# Reading substitutions in a minibinder for a BON domain protein

The target is a BON domain-containing protein from the Telluria group of bacteria, and the sequence used may be just one domain of it.

Target sequence: MKTLLSTSILAAMLALTGCAPTTVTSANDAYVADSVVTANVKSALALQPGLNPAEIYVETYQGNVQLGGFVSSQQEIDTALAAARSVAGVKLVTNDMRLK

The starting design is a helical minibinder of 90 residues.

Starting sequence: SELRRMIRRLRRMIRELRRLIRELAASASSEEQRELLDYMIFVQRSLEQLLAEVERAEREGGASEAKLRGLEFRVEIQERRMAAIKEALQ

A model of the two together, with the target as the first chain:
Amino acid sequence: MKTLLSTSILAAMLALTGCAPTTVTSANDAYVADSVVTANVKSALALQPGLNPAEIYVETYQGNVQLGGFVSSQQEIDTALAAARSVAGVKLVTNDMRLK
Amino acid sequence: SELRRMIRRLRRMIRELRRLIRELAASASSEEQRELLDYMIFVQRSLEQLLAEVERAEREGGASEAKLRGLEFRVEIQERRMAAIKEALQ
């Protein structure tokens, strides 16, 4: 109950939106270390044309990936979120990116 | 300077979080409390890494406006995390 910072953020989003957040769980992502997830998310961002991965801050806690930074367009935000969601071990992606 | 203000904010959060971690570690008995403690330790590491980056930028004589905005945003994330931790401990 007092683990509100990871599980209740997820539960609150489910309760408030009326849509389930997209889960990106794969069969083999259960114990991927957060440092590996962070590195793989950074690599996935680097593969996206039009993104500068140096502008995007990535941090992972128990499969919950937080993306932050200042990007040039909403399309870049959407691309970064989709790329992060595609990485094995990612359970949830939180968007804290803002437009420049 | 902005960097020195960020350093003061980060140091204050680190001191407070260390105190909260000690208090919870001494009394934690439930799975929920242990999960919160794990998160607090994660936040502590994140704070310490950010402080090192801001201190480095200050030693180097400053940072570009874009870098300062990025650092300030990350400090704001940590302030939100601290608030959520305090709420959970209440």

Its second and third helices lie against a site formed by the target's strand residues Y57, E59, Y61 and Q66 and loop residues F70, D96 and R98. Every structure here, and every gain, loss or tie, is computed rather than measured.

All substitutions are in the binder. Each variant is made from the working design, the best so far, and replaces it only by ranking better.

## Variant 1

Problem: E35R + F42W + R74Q + R81Q. Binder E35 grazes target Y61, F42 packs against target E59 and Y61, and R74 rests on target Y57. Binder R81 forms a salt bridge with target E59 and a hydrogen bond with target Q66. How does the variant rank?

Solution: It ranks far worse, and the model cannot place it on the target with confidence. Losing two interface arginines is a plausible cause, but no single substitution can be blamed.

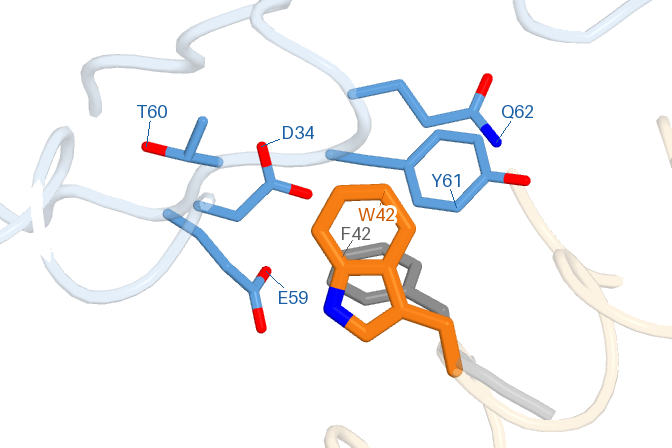
F42W near target E59 and Y61, with the variant overlaid on the earlier pose; in all close-ups the old side chain is gray, the new one orange and target residues blue. Throughout, dashed lines are the polar contacts of just the one model drawn; the text follows the consensus of the predictions, so the two can differ.

## Variant 2

Problem: E2R + F42W + S46R + F73L. Binder E2 has no steady contact, F42 lies on target E59 and Y61, S46 hydrogen-bonds to target E59, and F73 covers target F70, D96 and R98. What happens to predicted binding?

Solution: Predicted binding is much stronger, and this becomes the working design. In a shifted pose, binder W42 keeps the phenylalanine's partners, R46 packs against target E59, and R2 remains free. Binder L73 settles on target G68, G69, F70 and R98. Leucine may fit closely over the glycines, which have no side chains, though the credit belongs to the set.

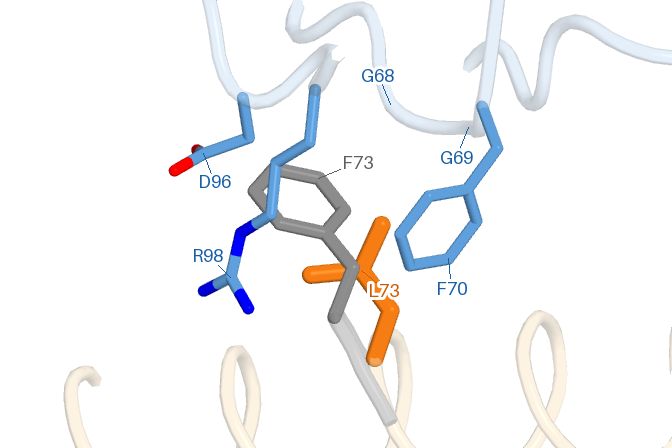
F73L beside target G68, G69, F70, D96 and R98.

## Variant 3

Problem: W42F + L73F + I77F + R81G. Binder W42 contacts target E59 and Y61, L73 covers target G68, G69, F70 and R98, and I77 touches target D96. Binder R81 bonds with target E59 and Q66. Does this come out ahead or behind?

Solution: It comes out far behind in the prediction, with no reliable placement. Glycine removes the arginine's polar bonds and tends to destabilize helices, while the new rings on the third helix may crowd the interface.

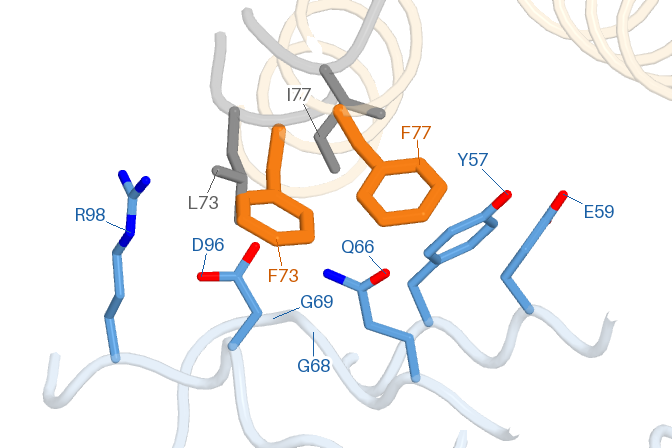
L73F and I77F among target Y57, Q66, G68, G69, D96 and R98.

## Variant 4

Problem: I77F. Binder I77 packs against target D96. What does an aromatic ring do here?

Solution: The modelled interaction gets much weaker. Binder F77 lies on target Q66 instead, and the pose moves. Binder W42 loses target E59, L73 loses target G68, and E76 loses its salt bridge to target R98. The ring seems too bulky to sit here without displacing its neighbours.

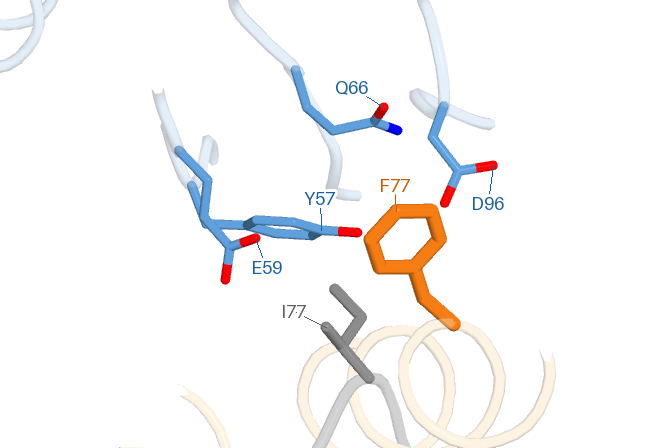
I77F with target Y57, E59, Q66 and D96.

## Variant 5

Problem: E76D + R80K. Binder E76 forms a salt bridge with target R98. Binder R80 forms one with target D96, while lying near the like charge of target R98. Both substitutions preserve charge, so what follows?

Solution: The variant ranks far worse. The pose shifts and both bridges vanish, yet binder K80 stays near target R98. Charge alone appears insufficient: aspartate is shorter than glutamate, and lysine lacks arginine's broad hydrogen-bonding tip.

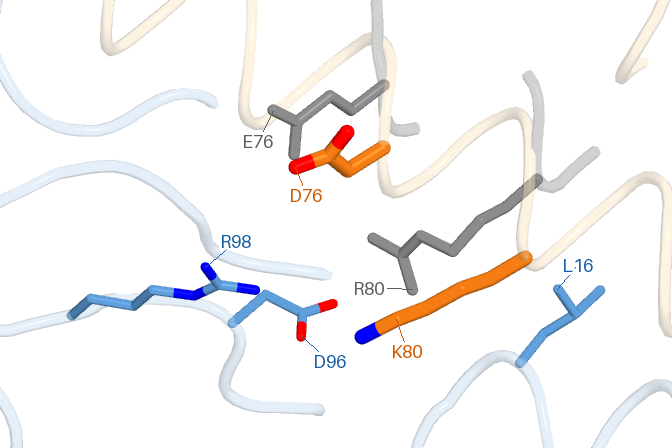
E76D and R80K near target D96 and R98.

## Variant 6

Problem: Q33M + I85L. Neither binder Q33 nor I85 touches the target steadily. Does the prediction respond?

Solution: Predicted binding is weaker. Binder M33 brushes target K2 and L85 packs on target M13, while binder E32 and Y39 pick up target L5 and L14, respectively. These added contacts near the target's N-terminus do not explain the decline.

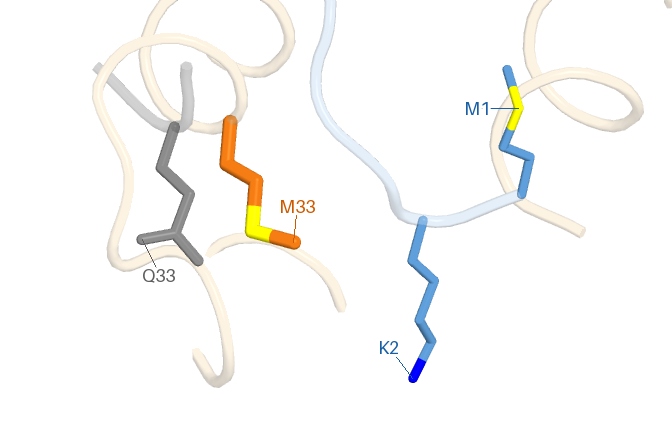
Q33M near target M1 and K2.

## Variant 7

Problem: R74Q. Binder R74 lies against the ring of target Y57. How does glutamine compare?

Solution: It falls far behind in the prediction. Binder Q74 still touches target Y57, but the pose changes. Arginine's flat, positive tip can interact favorably with an aromatic ring, and a shorter, neutral amide probably cannot match it. This substitution may also account for part of variant 1's result.

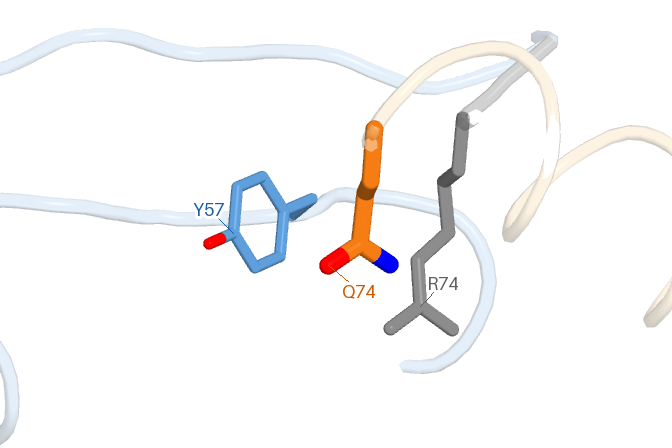
R74Q beside target Y57.

## Variant 8

Problem: L73F + E87L. Binder L73 sits on target G68, G69, F70 and R98, whereas E87 has no lasting contact. Which way does the ranking go?

Solution: The variant ranks worse. Binder F73 trades the target's glycines for target D96, and the bridge from binder E76 to target R98 disappears. New contacts between binder W42 and target T60, including a backbone hydrogen bond, do not compensate. Since binder L87 touches nothing steadily, the ring at 73 is the likelier cause.

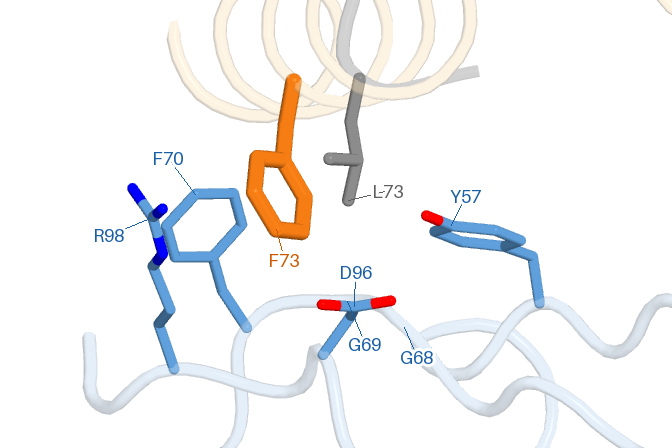
L73F with target G68, G69, F70, D96 and R98.

## Variant 9

Problem: E87R. Binder E87 makes no steady contact with the target. What does reversing its charge do?

Solution: Predicted binding is essentially unchanged, so the working design stays. Binder R87 reaches target L16, but this contact outside the main site seems to add little.

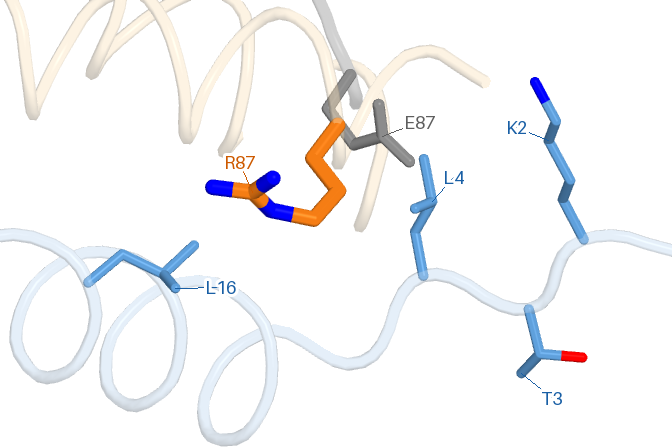
E87R near target K2, T3, L4 and L16.

## Variant 10

Problem: G70M. Binder G70 only just meets target F70. What happens when it gains a long side chain?

Solution: The modelled interaction gets stronger, and G70M joins the working design. The pose adjusts, with binder M70 packing against target E55, Y57 and G69, although binder L73 leaves target R98. Flexible methionine probably fills space that glycine leaves empty, and it may also steady the helix.

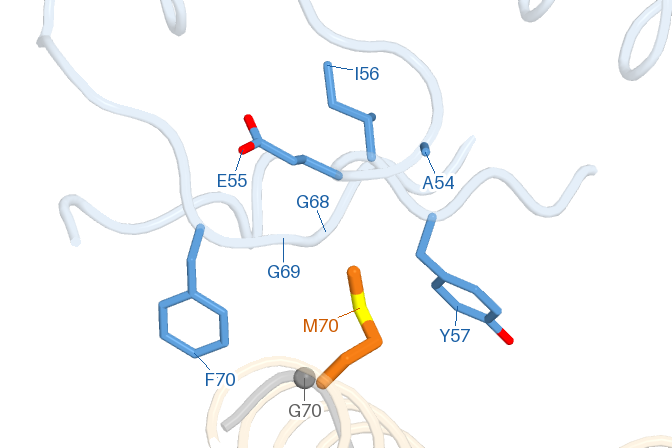
G70M among target E55, I56, Y57, G69 and F70.

## Variant 11

Problem: Y39L + E76R + R81L + A84E. Binder Y39 packs on target M13 and Y61, with a backbone hydrogen bond to the latter. Binder E76 pairs with target R98, R81 bonds with target E59 and Q66, and A84 has no steady partner. How does this set fare?

Solution: Predicted binding is much weaker, and the pose shifts. Binder L39 retains target Y61, but R76 has no stable contact, and L81 and E84 merely skim target I9 and L10, respectively. The lost salt bridges probably matter, and arginine at 76 may be repelled by target R98.

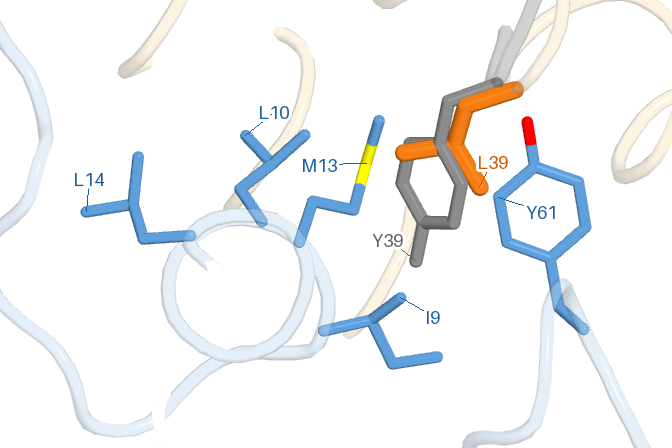
Y39L near target M13, L14 and Y61.

## Variant 12

Problem: E76D + R80F. Binder E76 bridges to target R98, and R80 bridges to target D96 while close to target R98. What is the net effect?

Solution: The variant comes out behind in the prediction. In the altered pose, neither new residue holds a steady contact. Phenylalanine removes the like-charge pairing with target R98, but the loss of both bridges apparently outweighs any relief.

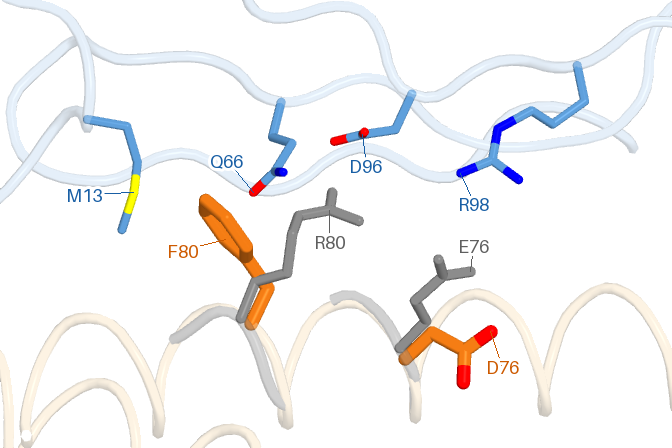
E76D and R80F near target Q66, D96 and R98.

## Variant 13

Problem: E87Q. In the current working design, binder E87 lightly touches target K2. Does removing its charge matter?

Solution: The ranking is about level, and the substitution is not kept. The pose moves and binder Q87 has no steady partner. Together with E87R, this suggests that charge at 87 matters little.

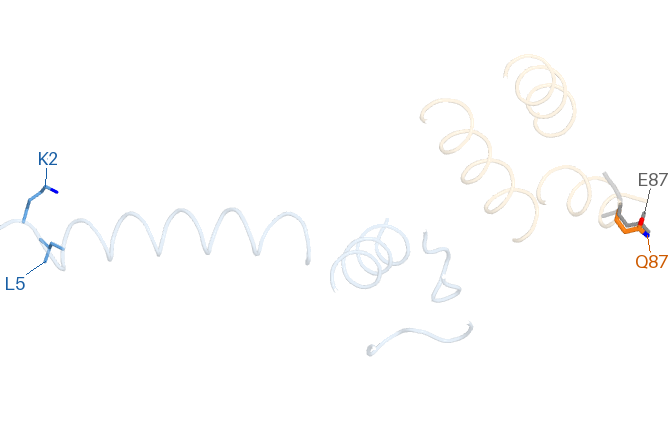
E87Q near target K2 and L5.

## Variant 14

Problem: I77L + Q78K. Binder I77 now packs against target Q66 and D96, while Q78 has only glancing contact with target Y57 and E59. What does the model make of this pair?

Solution: It ranks better, and both substitutions enter the working design. Binder L77 stays on target D96, and K78 forms a hydrogen bond with target Y57 and a salt bridge with target E59. Binder L73 regains target R98, while M70 loses target Y57 and R46 loses a salt bridge to target E59. Lysine's reach and charge offer a likely explanation, though neither substitution is tested alone.

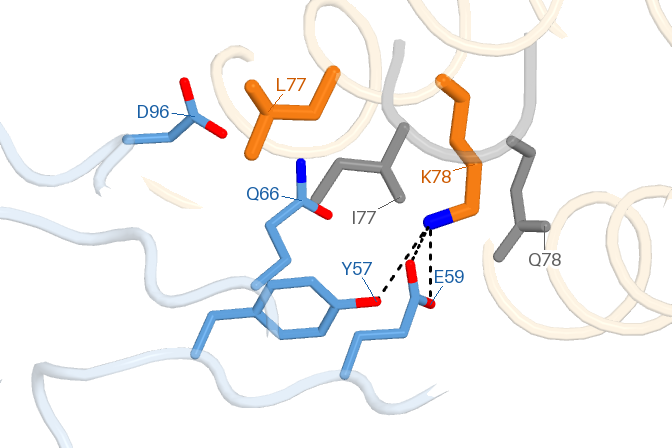
I77L and Q78K with target Y57, E59, Q66 and D96.

## Variant 15

Problem: E35R + D38Y + L73V + L77I. Binder E35 and D38 both graze target Y61. Binder L73 covers target G68, G69, F70 and R98, and L77 rests on target D96. Where does the variant land?

Solution: The modelled interaction gets weaker. Binder R35 and Y38 still only graze target Y61. In a shifted pose, binder V73 keeps just target G68 and F70, and I77 moves to target Y57 and Q66. Binder M70 packs more widely, but the hydrogen bonds from binder K78 and R81 are lost. Shorter valine and differently branched isoleucine may seat the helix less well.

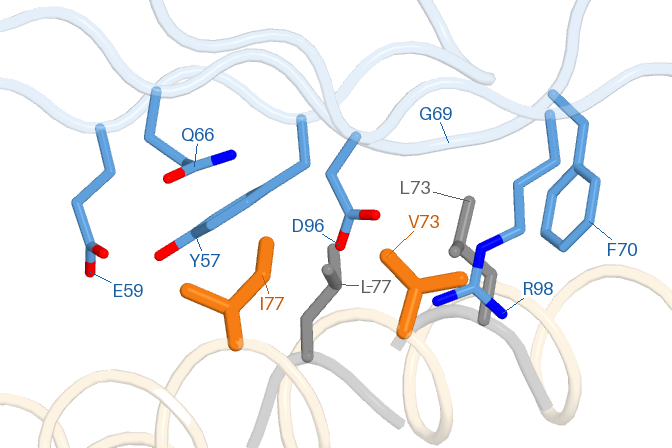
L73V and L77I among target Y57, Q66, G69, F70, D96 and R98.

## Variant 16

Problem: E32R + E35R + L77T + A88L. Binder E32 packs on target L5, E35 skims target Y61, L77 contacts target D96, and A88 has no steady partner. Is predicted binding stronger or weaker?

Solution: It is much weaker, with a changed pose. Binder R32 and L88 lack steady contacts, R35 meets target S6, and T77 hydrogen-bonds to target D96. Binder W42 gains target T60, but E76 loses its bridge to target R98 and K78 its hydrogen bond to target Y57. Small, polar threonine may be a poor replacement for leucine's packing, although the other substitutions could contribute.

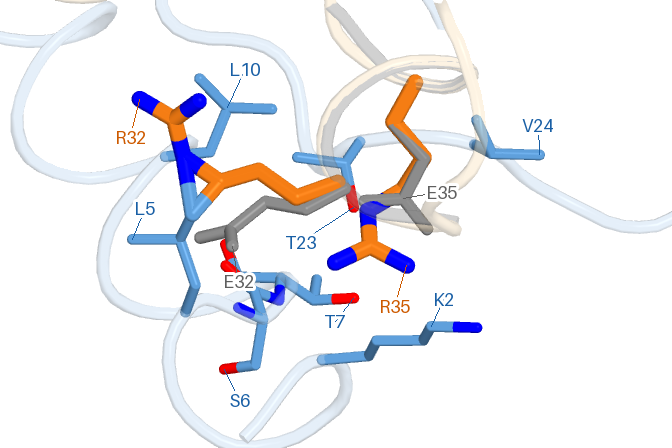
E32R and E35R near target K2, L5 and S6, with the old binder overlaid on the new pose.

## Variant 17

Problem: R46Q + E76P. Binder R46 packs against target E59, and E76 forms a salt bridge with target R98. What is the expected result?

Solution: The variant lands far behind in the prediction. The pose shifts, binder Q46 scarcely reaches target E59, and P76 makes no steady contact. Extra packing by binder M70 does not offset this. Proline removes the bridge and probably distorts the third helix.

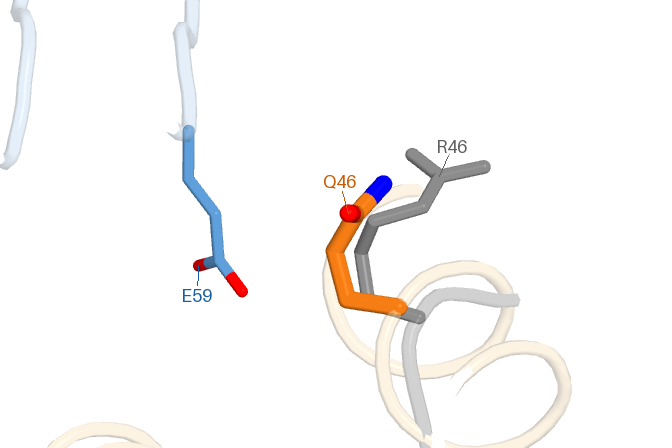
R46Q beside target E59.

## Variant 18

Problem: K78L + R81Y. Binder K78 and R81 both form salt bridges with target E59, and they hydrogen-bond to target Y57 and Q66, respectively. How do uncharged side chains compare?

Solution: They rank far worse. In the new pose, binder L78 has no steady contact, while Y81 packs on target I9 and keeps a hydrogen bond to target Q66. Binder R46 forms a bridge to target E59, but this apparently cannot replace the bridges from the third helix.

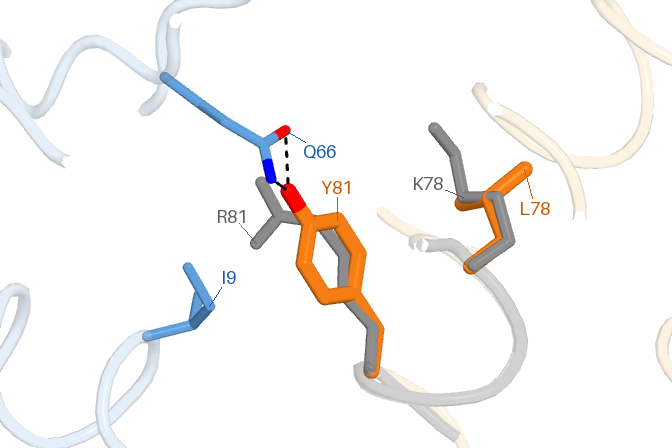
K78L and R81Y near target I9 and Q66, with the old binder overlaid on the new pose.

## What this target wants from a binder

The best design overall is variant 14, carrying E2R + F42W + S46R + G70M + F73L + I77L + Q78K. It ranks far better than the start, and its predicted interface is confident.

Final sequence: SRLRRMIRRLRRMIRELRRLIRELAASASSEEQRELLDYMIWVQRRLEQLLAEVERAEREGGASEAKLRMLELRVELKERRMAAIKEALQ

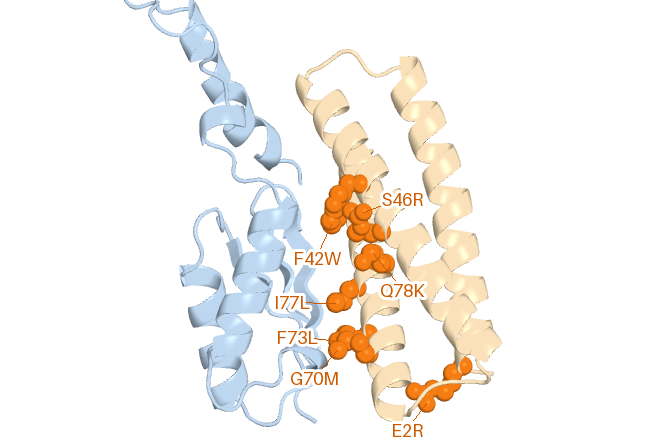
The final complex, with the target pale blue, the binder pale orange and side chains that differ from the start shown as orange spheres.

The predictions favor a third helix with long charged side chains matched to the target. Binder K78 and R81 pair with target E59 and also hydrogen-bond to target Y57 and Q66. Binder E76 pairs with target R98, and R80 with target D96. Every variant altering 76, 80 or 81 ranks worse, though always with other substitutions present. Arginine at 74, against target Y57, has direct support from a single substitution.

Among these charges, the model prefers nonaromatic hydrophobic side chains: methionine at 70 against target E55 and G69, leucine at 73 over target G68, G69 and F70, and leucine or isoleucine at 77 beside target D96. On the second helix, aromatic Y39 and W42 cover target Y61 and R46 lies against target E59, although their individual contributions are untested.

The predictions argue against phenylalanine at 77 and probably at 73, against shortening or neutralizing the charged interface residues, and against proline within the third helix. Added contacts with the target's N-terminal stretch show no predicted benefit, and binder position 87 tolerates a negative, neutral or positive side chain.